# Reading an Interface One Mutation at a Time

Our target is the alphaproteobacterial alanine N-acetyltransferase for ribosomal protein bS18, an enzyme that acetylates that protein's N-terminal alanine. The sequence here may be one domain of it.

Target sequence: MPHNLNDPSPDWLARLHARAFRGQRPWSADEFRNLLDSPHVFLSAHPHGFALGRVIADEAELLTLAVDPELRRQGTGRACLTGFCDTARARAATTAFLEVAADNAAAIALYKTAGFALTAIRRAYYKRQNAPDVDALVMTLSLAQPAQTLRPR

The site mixes characters. Target Ile56 and Ala57 offer a greasy strip, with His40 and Arg54 beside it. Asp58 and Glu59 bring negative charge, and Ala90 to Ala92 form another edge.

The binder is a 70-residue minibinder.

Starting design: NEGERILRELERRGLLDGLSEEAKENLYDFGRSPIKEEFFIFFKALYKRFLADLSEEEREEIVEAVKKME

Structure prediction before any mutation:
């Protein structure tokens, strides 16, 4: 298995995603492989986390962000998100957006700290087995200024 | 291909004028994809960004114009 974090395997991505998203359907290695076959999809990978993004025209979507649950989120998650934003800017994106489950407080806090703001709610977007449906929050960030607005005050 | 025909019509109508040249190239590259799932993703993004705010009549005119490109 290669040690190069510039090209992590779809199997590694799927295993980390499954660890990070307990209680949800994990994305398969085949799903990651299919996504990464697109030239419009990109990966920001770190030793214990990754962000997967896609740019269409001038908008970047954060498709998923996964961090090993044995790590503190403040370091690895922020690094993945910074890498996503940097790559999105390099690909001419001026806006980034994401969808996050309304009950994922830790992720929402990370995204707010990075400067993402709530712009829409998609009601009952996530189906839960034996539990009420969960809204998706659509959060958006302007990429017009590199990193300057993403630092904590 | 159908994605490209749609984009040419939007461009003719000035609806892509707000995009940088690099962003427009990205959009055309995505619209040219022969992969069915990418066409769905493409159309969803296109609709949200460029079509949702048009009147129903304007959207129908675009559909008709694209059909005539065949």
């Amino acid at each position: 298995m290669p040690h190069n974090l510039n090209d992590p395997s779809p199997d590694w991505l799927a295993r980390l995603h499954a660890r990070a998203f307990r209680g949800q359907r994990p994305w398969s290695a085949d799903e990651f492989r299919n996504l990464l076959d697109s030239p419009h999809v990109f990966l920001s990978a770190h030793p214990h986390g990754f962000a997967l993004g896609r740019v269409i025209a001038d908008e970047a979507e954060l498709l998923t962000l996964a961090v090993d649950p044995e790590l503190r989120r403040q370091g690895t998650g922020r690094a993945c998100l910074t890498g996503f934003c940097d790559t999105a800017r390099a690909r001419a994106a001026t806006t980034a957006f994401l969808e996050v489950a309304a009950d994922n407080a830790a992720a929402i806090a990370l995204y707010k700290t990075a400067g993402f703001a709530l712009t829409a709610i998609r009601r009952a977007y996530y189906k839960r087995q034996n539990a009420p449906d969960v809204d998706a929050l659509v959060m958006t960030l302007s990429l017009a200024q590199p990193a300057q607005t993403l630092r904590p005050r | 291909n159908e994605g490209e025909r749609i984009l040419r019509e939007l461009e003719r109508r000035g609806l892509l004028d707000g995009l940088s040249e690099e962003a427009k190239e990205n959009l055309y590259d995505f619209g040219r994809s022969p992969i069915k799932e990418e066409f769905f993703i493409f159309f969803k993004a296109l609709y949200k960004r460029f079509l949702a705010d048009l009147s129903e009549e304007e959207r129908e005119e675009i559909v008709e114009a694209v059909k005539k490109m065949e």

In it, helix 2 lies along the greasy strip, while helix 3 brings positive charge to the acidic pair. Everything that follows, structures and binding effects alike, is computed rather than measured, and may be wrong.

## Glu22 to Arg, Phe30 to Leu, Ile35 to Phe

On helix 2, binder Glu22 sits against target Ala92, and Phe30 covers His40, Arg54 and Ile56. Ile35, in a loop, has no steady contact. Here's my read on this triple: probably a loss in affinity. Arg22 gains a hydrogen bond to the backbone of target Ala90, but Leu30 no longer reaches Arg54, and binder Glu38 loses its hydrogen bond to target Ser38. The smaller Leu30 may cost something, though three changes at once can't settle it. The starting design stays the best so far.

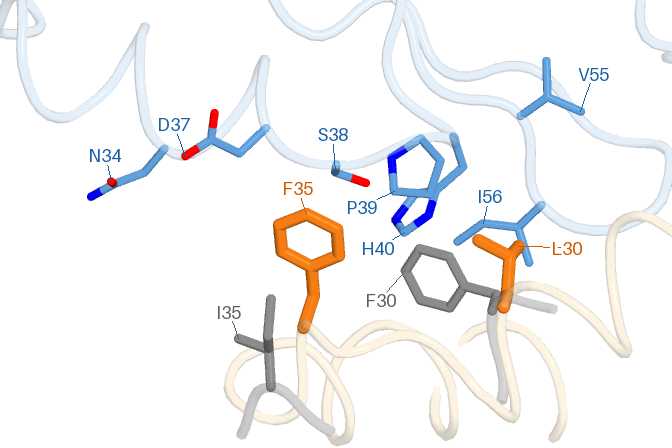
Phe30 to Leu and Ile35 to Phe, with the old side chains gray, the new ones orange, and target residues including His40 and Ile56 blue. Each close-up shows one of several predicted models, with close polar atoms joined by dashes; the description keeps to bonds found in a majority of the models.

## Phe30 to Leu

Now that mutation goes in alone, replacing the ring that covers target His40, Arg54 and Ile56. A note on this one: the Leu30 variant is predicted to bind the target less tightly than the best design so far. Leucine keeps His40 and Ile56 but loses Arg54, and neighboring Asn26 lets go of Ile56. The likely reason is that leucine is smaller and has no aromatic face. Phe30 stays.

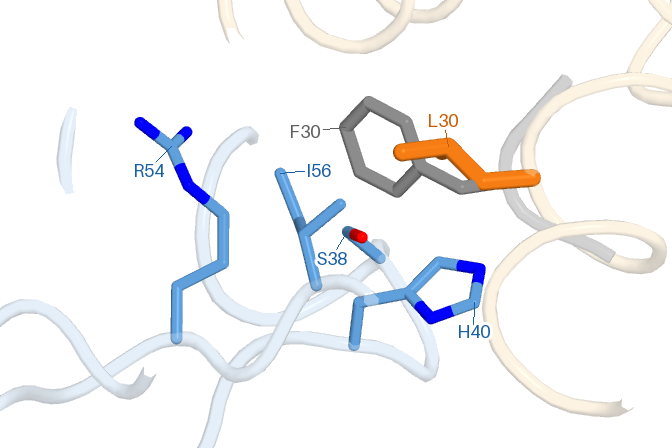
Phe30 to Leu, near target Ser38, His40, Arg54 and Ile56.

## Glu22 to Trp, Asn26 to Thr, Phe30 to Tyr

All three sit on helix 2. Glu22 touches target Ala92, Asn26 rests on Ile56 and Ala57 and hydrogen-bonds to the backbone of Ala57, and Phe30 covers its usual trio. Predicted binding with this set worsens badly. The model doesn't settle on a placement, so there are no new contacts to trust. Threonine is shorter than asparagine and lacks its amide, which may matter, but the blame can't be divided. None of the three is kept.

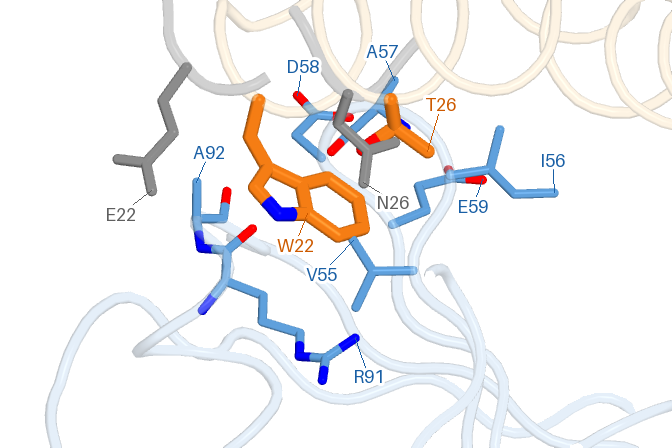
Glu22 to Trp and Asn26 to Thr, laid onto the earlier design's pose, near target residues including Ile56, Ala57 and Ala92.

## Phe30 to Leu, Ile35 to Phe

This is the first variant without its arginine: Phe30 gives up its ring, and Ile35, which touches nothing steadily, gains one. Predicted binding after the pair is much weaker. The binder has no dependable pose here. Losing the ring at 30 fits the direction, since that change alone is also predicted to hurt, but the contacts don't explain so large a drop. The best design is unchanged.

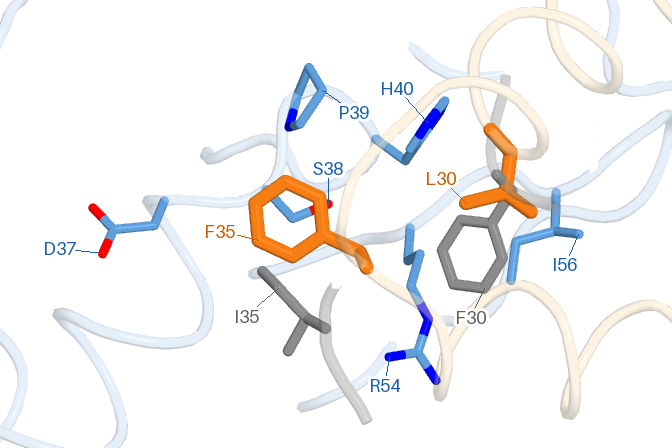
Phe30 to Leu and Ile35 to Phe, near target residues including His40, Arg54 and Ile56.

## Asp29 to Glu, Lys48 to Leu, Arg49 to Lys

Asp29 only grazes target His40. On helix 3, Lys48 forms a salt bridge with Glu59, and Arg49 forms one with Asp58. Here's my read on this set: probably a loss in affinity. Lys49 reaches both Asp58 and Glu59, but Leu48 holds nothing steadily, and Asn26 loses its packing on Ile56 and Ala57. Leucine has no charge to offer Glu59, a plausible part of the cost. All three revert.

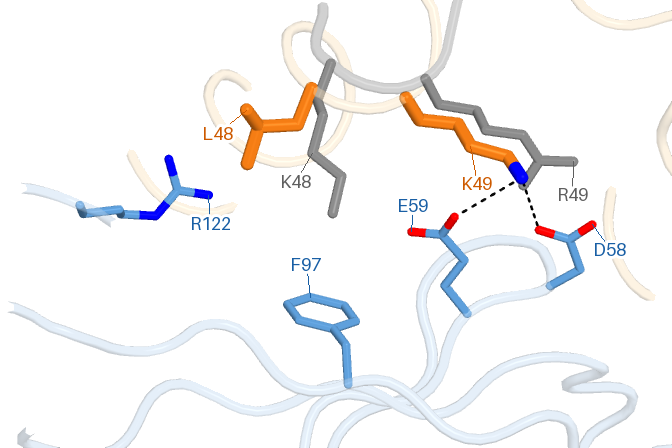
Lys48 to Leu and Arg49 to Lys, near target Asp58, Glu59, Phe97 and Arg122.

## Ile35 to Phe

Here the loop mutation stands alone, at a position with no steady target contact. A note on this one: the Phe35 variant is predicted to bind about as tightly as the best design so far. Phe35 finds no steady contact either, which fits a change with little effect. It isn't carried forward.

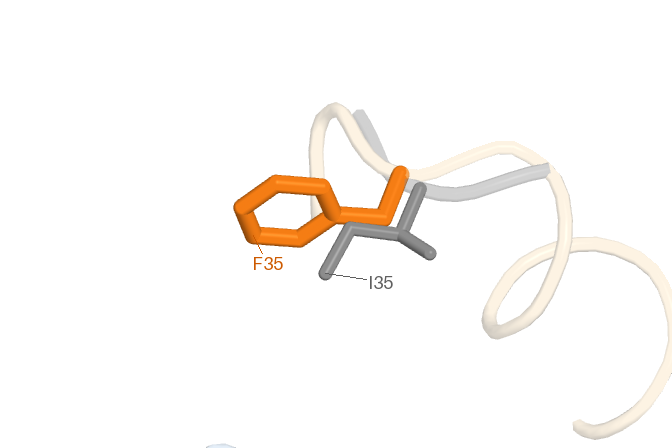
Ile35 to Phe, with no target residue close enough to be drawn.

## Phe30 to Ser, Lys44 to Arg, Arg49 to Thr

Phe30 covers target His40, Arg54 and Ile56, Lys44 sits near the like-charged Arg122, and Arg49 bridges to Asp58. Predicted binding with this trio worsens by a large margin. No trustworthy pose emerges. Serine is small and polar where a ring had been, and threonine carries no charge for Asp58; either could contribute. The original three residues remain.

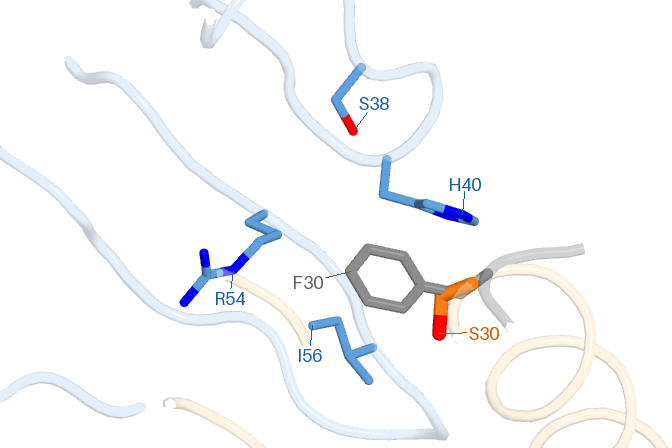
Phe30 to Ser, near target Ser38, His40, Arg54 and Ile56.

## Leu19 to Trp, Asn26 to His

Leu19, in a loop, rests on target Ala57 and Asp58. Asn26 packs on Ile56 and Ala57 and hydrogen-bonds to the backbone of Ala57. Predicted binding after this pair is far weaker. The model can't place the binder confidently. Both new side chains are bulkier, so crowding is a fair guess, but it can't be pinned on one of them. Leu19 and Asn26 stay.

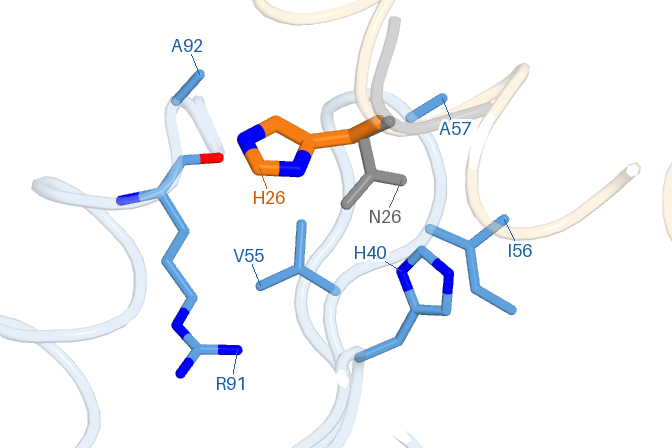
Asn26 to His, laid onto the earlier design's pose, near target residues including Ile56 and Ala57.

## Glu22 to Arg, Glu38 to Asp, Lys48 to Arg

Glu22 touches target Ala92, Glu38 hydrogen-bonds to Ser38, and Lys48 bridges to Glu59. Here's my read on this combination: probably a gain in affinity. Arg22 keeps Ala92 and adds a hydrogen bond to the backbone of Ala90. Arg48 keeps its salt bridge and also reaches Phe97. Asp38 loses its contact, while Asp29 gains a hydrogen bond to His40. The added arginine contacts may help, though the three aren't separated. All three carry forward in the new best design.

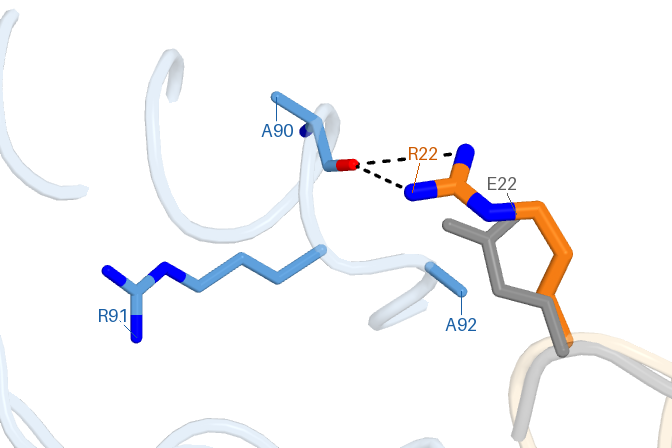
Glu22 to Arg, near target Ala90, Arg91 and Ala92.

## Asp29 to Met, Phe30 to Tyr, Arg48 to His

Asp29 now hydrogen-bonds to target His40, Phe30 packs on His40 and Ile56, and Arg48 holds Glu59 and touches Phe97. A note on this one: the triple variant is predicted to bind the target far less tightly than the best design so far. No reliable pose comes out. Methionine can't replace aspartate's hydrogen bond, and histidine is a weaker source of positive charge; either may matter. The best design stands.

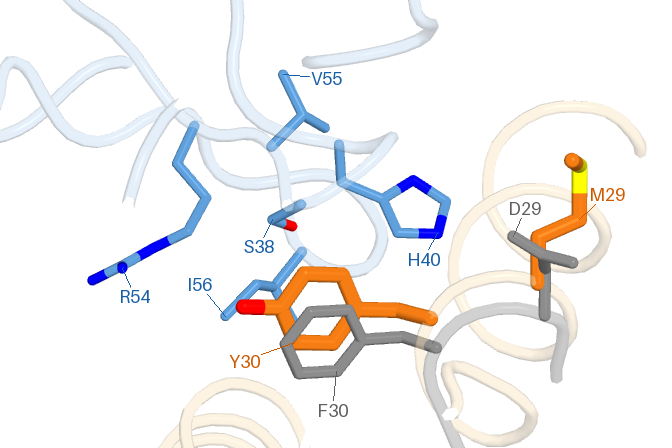
Asp29 to Met and Phe30 to Tyr, near target residues including His40, Arg54 and Ile56.

## Leu19 to Phe, Ile41 to Met, Arg48 to Tyr

Leu19 rests on target Ala57 and Asp58, Ile41 on Arg54, and Arg48 pairs with Glu59 while touching Phe97. Predicted binding with these changes worsens sharply. Again the pose is unsettled. Tyrosine normally carries no charge to answer Glu59, a likely contributor, but the other two can't be cleared. None is kept.

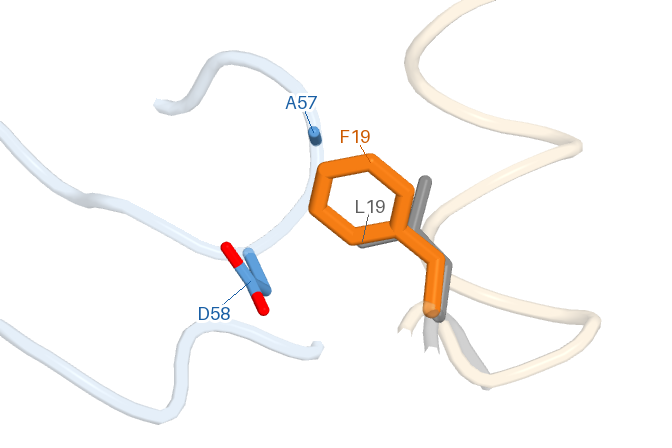
Leu19 to Phe, near target Ala57 and Asp58.

## Ile35 to Phe, Ala45 to Phe

Ile35 still has no steady contact, while Ala45, on helix 3, touches target Ile56. Predicted binding after this pair is stronger. Phe45 spreads over Ile56, Ala57 and Glu59; Phe35 just grazes Asp37 and Pro39. Arg49 adds a salt bridge with Glu59, though Asp29 loses its bond to His40. The larger greasy surface at 45 is a plausible source, but the pair isn't separated. Both phenylalanines carry forward in the new best design.

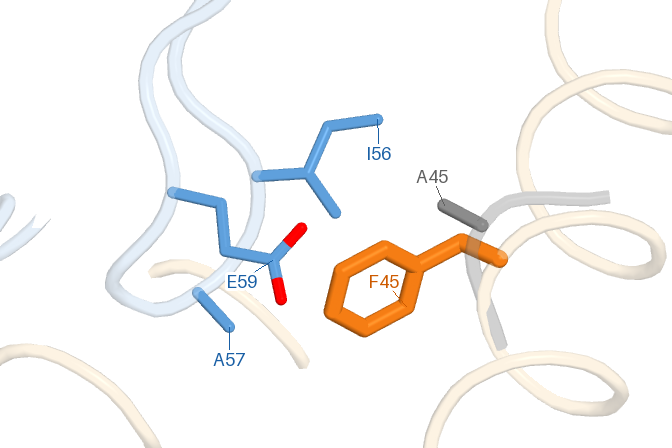
Ala45 to Phe, near target Ile56, Ala57 and Glu59.

## Leu27 to Phe, Arg49 to Leu

Leu27 sits on target Ala57, and Arg49 bridges to both Asp58 and Glu59. Here's my read on this pair: probably a large loss in affinity. Phe27 does pick up Ile56, but Leu49 only rests against Glu59, and both Asn26 and Phe45 lose their packing on Ala57. Giving up a positive charge beside two acids is the likeliest cost. Leu27 and Arg49 stay.

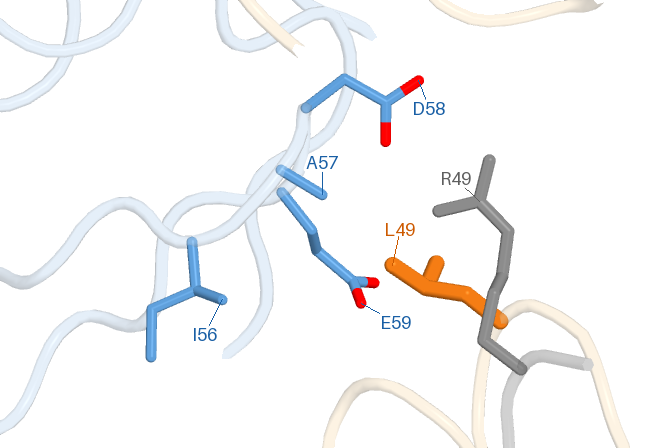
Arg49 to Leu, near target Ile56, Ala57, Asp58 and Glu59.

## Leu19 to Phe, Arg22 to Tyr, Phe35 to Leu

Leu19 covers target Ala57 and Asp58, Arg22 touches Ala92 and hydrogen-bonds to the backbone of Ala90, and Phe35 grazes Asp37 and Pro39. A note on this one: the variant is predicted to bind much less tightly than the best design so far. With no dependable pose, the contacts can't say which change matters most. All three are dropped.

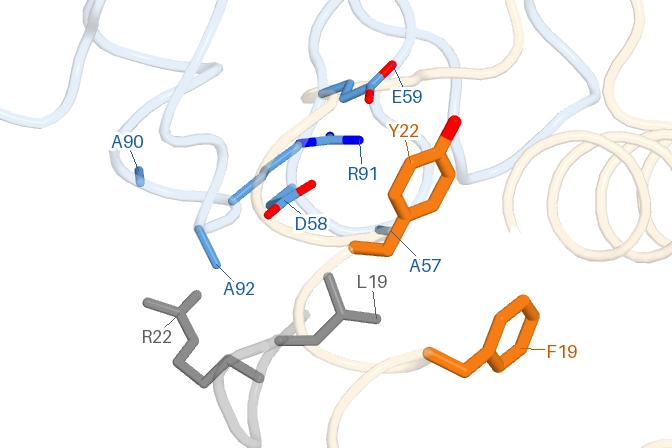
Leu19 to Phe and Arg22 to Tyr, laid onto the earlier design's pose, near target residues including Ala57, Asp58 and Ala90.

## Arg49 to His

One mutation, at the arginine bridging target Asp58 and Glu59. Predicted binding with His49 worsens. Histidine keeps a hydrogen bond to Glu59, but both salt bridges go. It is shorter and less reliably charged than arginine, which fits the loss. Arg49 stays.

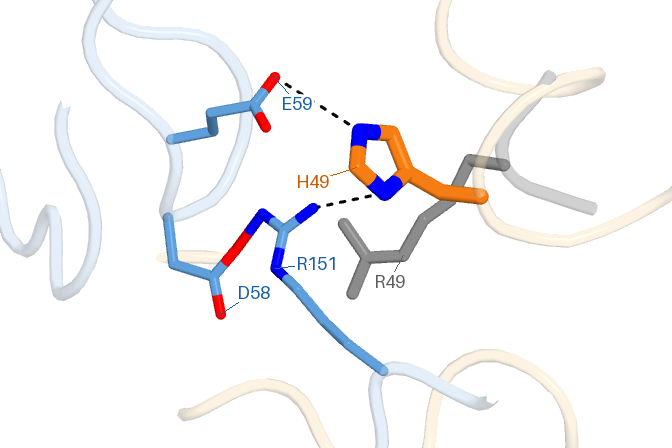
Arg49 to His, near target Asp58, Glu59 and Arg151.

## Leu27 to Lys, Phe35 to Leu, Phe45 to Asp

Leu27 rests on target Ala57, Phe35 grazes Asp37 and Pro39, and Phe45 covers Ile56, Ala57 and Glu59. Predicted binding after this set is far weaker. The pose falls apart in the model. Aspartate swaps a greasy ring for negative charge near Glu59, a likely problem, though not an isolated one. The best design is unchanged.

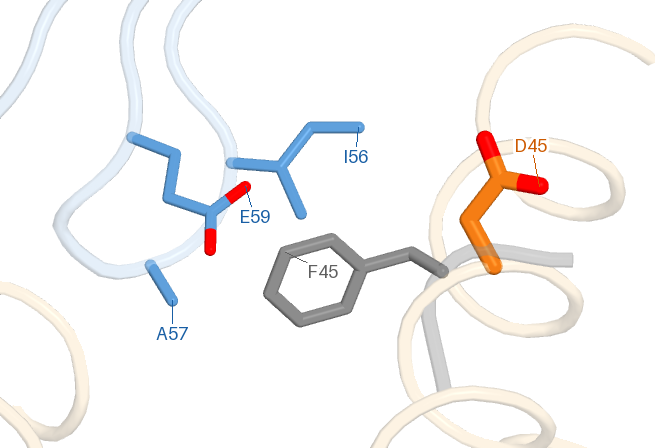
Phe45 to Asp, laid onto the earlier design's pose, near target Ile56, Ala57 and Glu59.

## Ile41 to Pro

Ile41, on helix 3, rests on target Arg54. Here's my read on proline: probably a gain in affinity. Pro41 keeps Arg54, and Phe30 now touches it too. Glu37 meets Asn34, and Asp38 hydrogen-bonds to Ser38. Against that, Leu19 loses Asp58, and Asn26 loses its contacts with Val55. Proline often disturbs helices, so this is a surprise that the contacts only partly explain. Pro41 carries forward in the new best design.

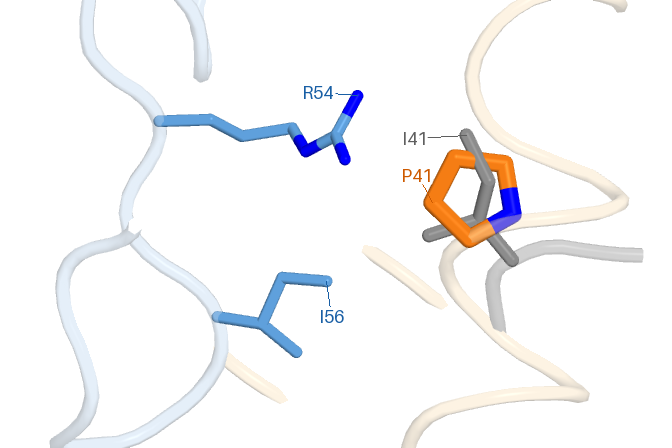
Ile41 to Pro, near target Arg54 and Ile56.

## Phe30 to Tyr, Arg48 to Lys

Phe30 covers target His40, Arg54 and Ile56, and Arg48 bridges to Glu59. A note on this one: the double variant is predicted to bind about as tightly as the best design so far. Tyr30 keeps all three contacts, and Lys48 keeps the salt bridge. Aromatic replaces aromatic and positive replaces positive, which fits. Neither is carried forward.

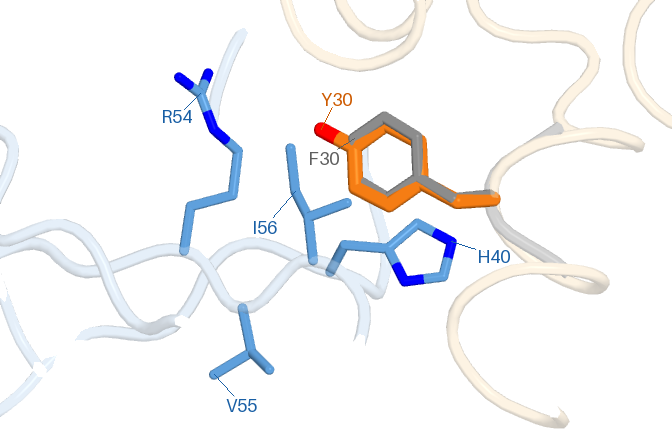
Phe30 to Tyr, near target His40, Arg54, Val55 and Ile56.

## The design that stands

The overall best is the Pro41 design, predicted to bind far more tightly than the start. It carries Arg22, Phe35, Asp38, Pro41, Phe45 and Arg48.

Final design: NEGERILRELERRGLLDGLSERAKENLYDFGRSPFKEDFFPFFKFLYRRFLADLSEEEREEIVEAVKKME

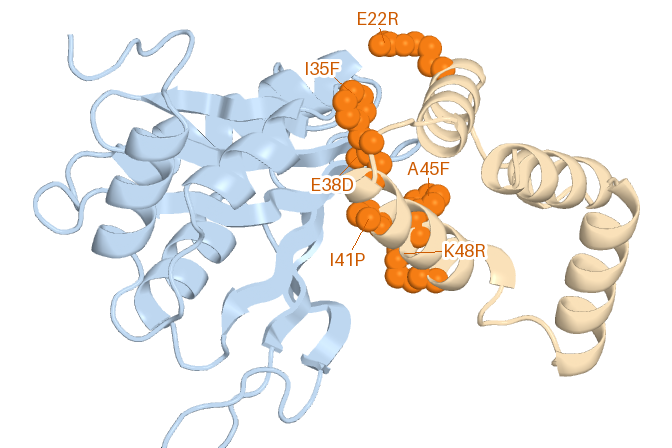
The whole complex, target pale blue and binder pale orange, with side chains that differ from the start as orange spheres.

## What this target wants from a binder

The predictions favor a greasy, well-fitted center flanked by positive charge. At binder position 30, keep an aromatic ring over target His40, Arg54 and Ile56: leucine alone costs affinity, while tyrosine is tolerated alongside Lys48. At 45, phenylalanine looks favorable over Ile56 and Ala57, though it arrives with Phe35, and aspartate appears only in a losing set.

Facing Asp58 and Glu59, position 49 favors arginine; histidine alone is worse, and lysine, threonine and leucine appear only in losing combinations. Position 48 seems content with either lysine or arginine, while uncharged or weakly charged replacements turn up only in losing sets.

Leu19, Asn26 and Leu27 are best left alone for now, since every replacement comes in a losing group, never by itself. Arg22 is promising near Ala90 but appears in both a losing and a winning set. Pro41 is favored on its own, without a full explanation. What to avoid, then, is shrinking the ring at 30 or stripping positive charge from 49; the rest deserves single-mutation tests.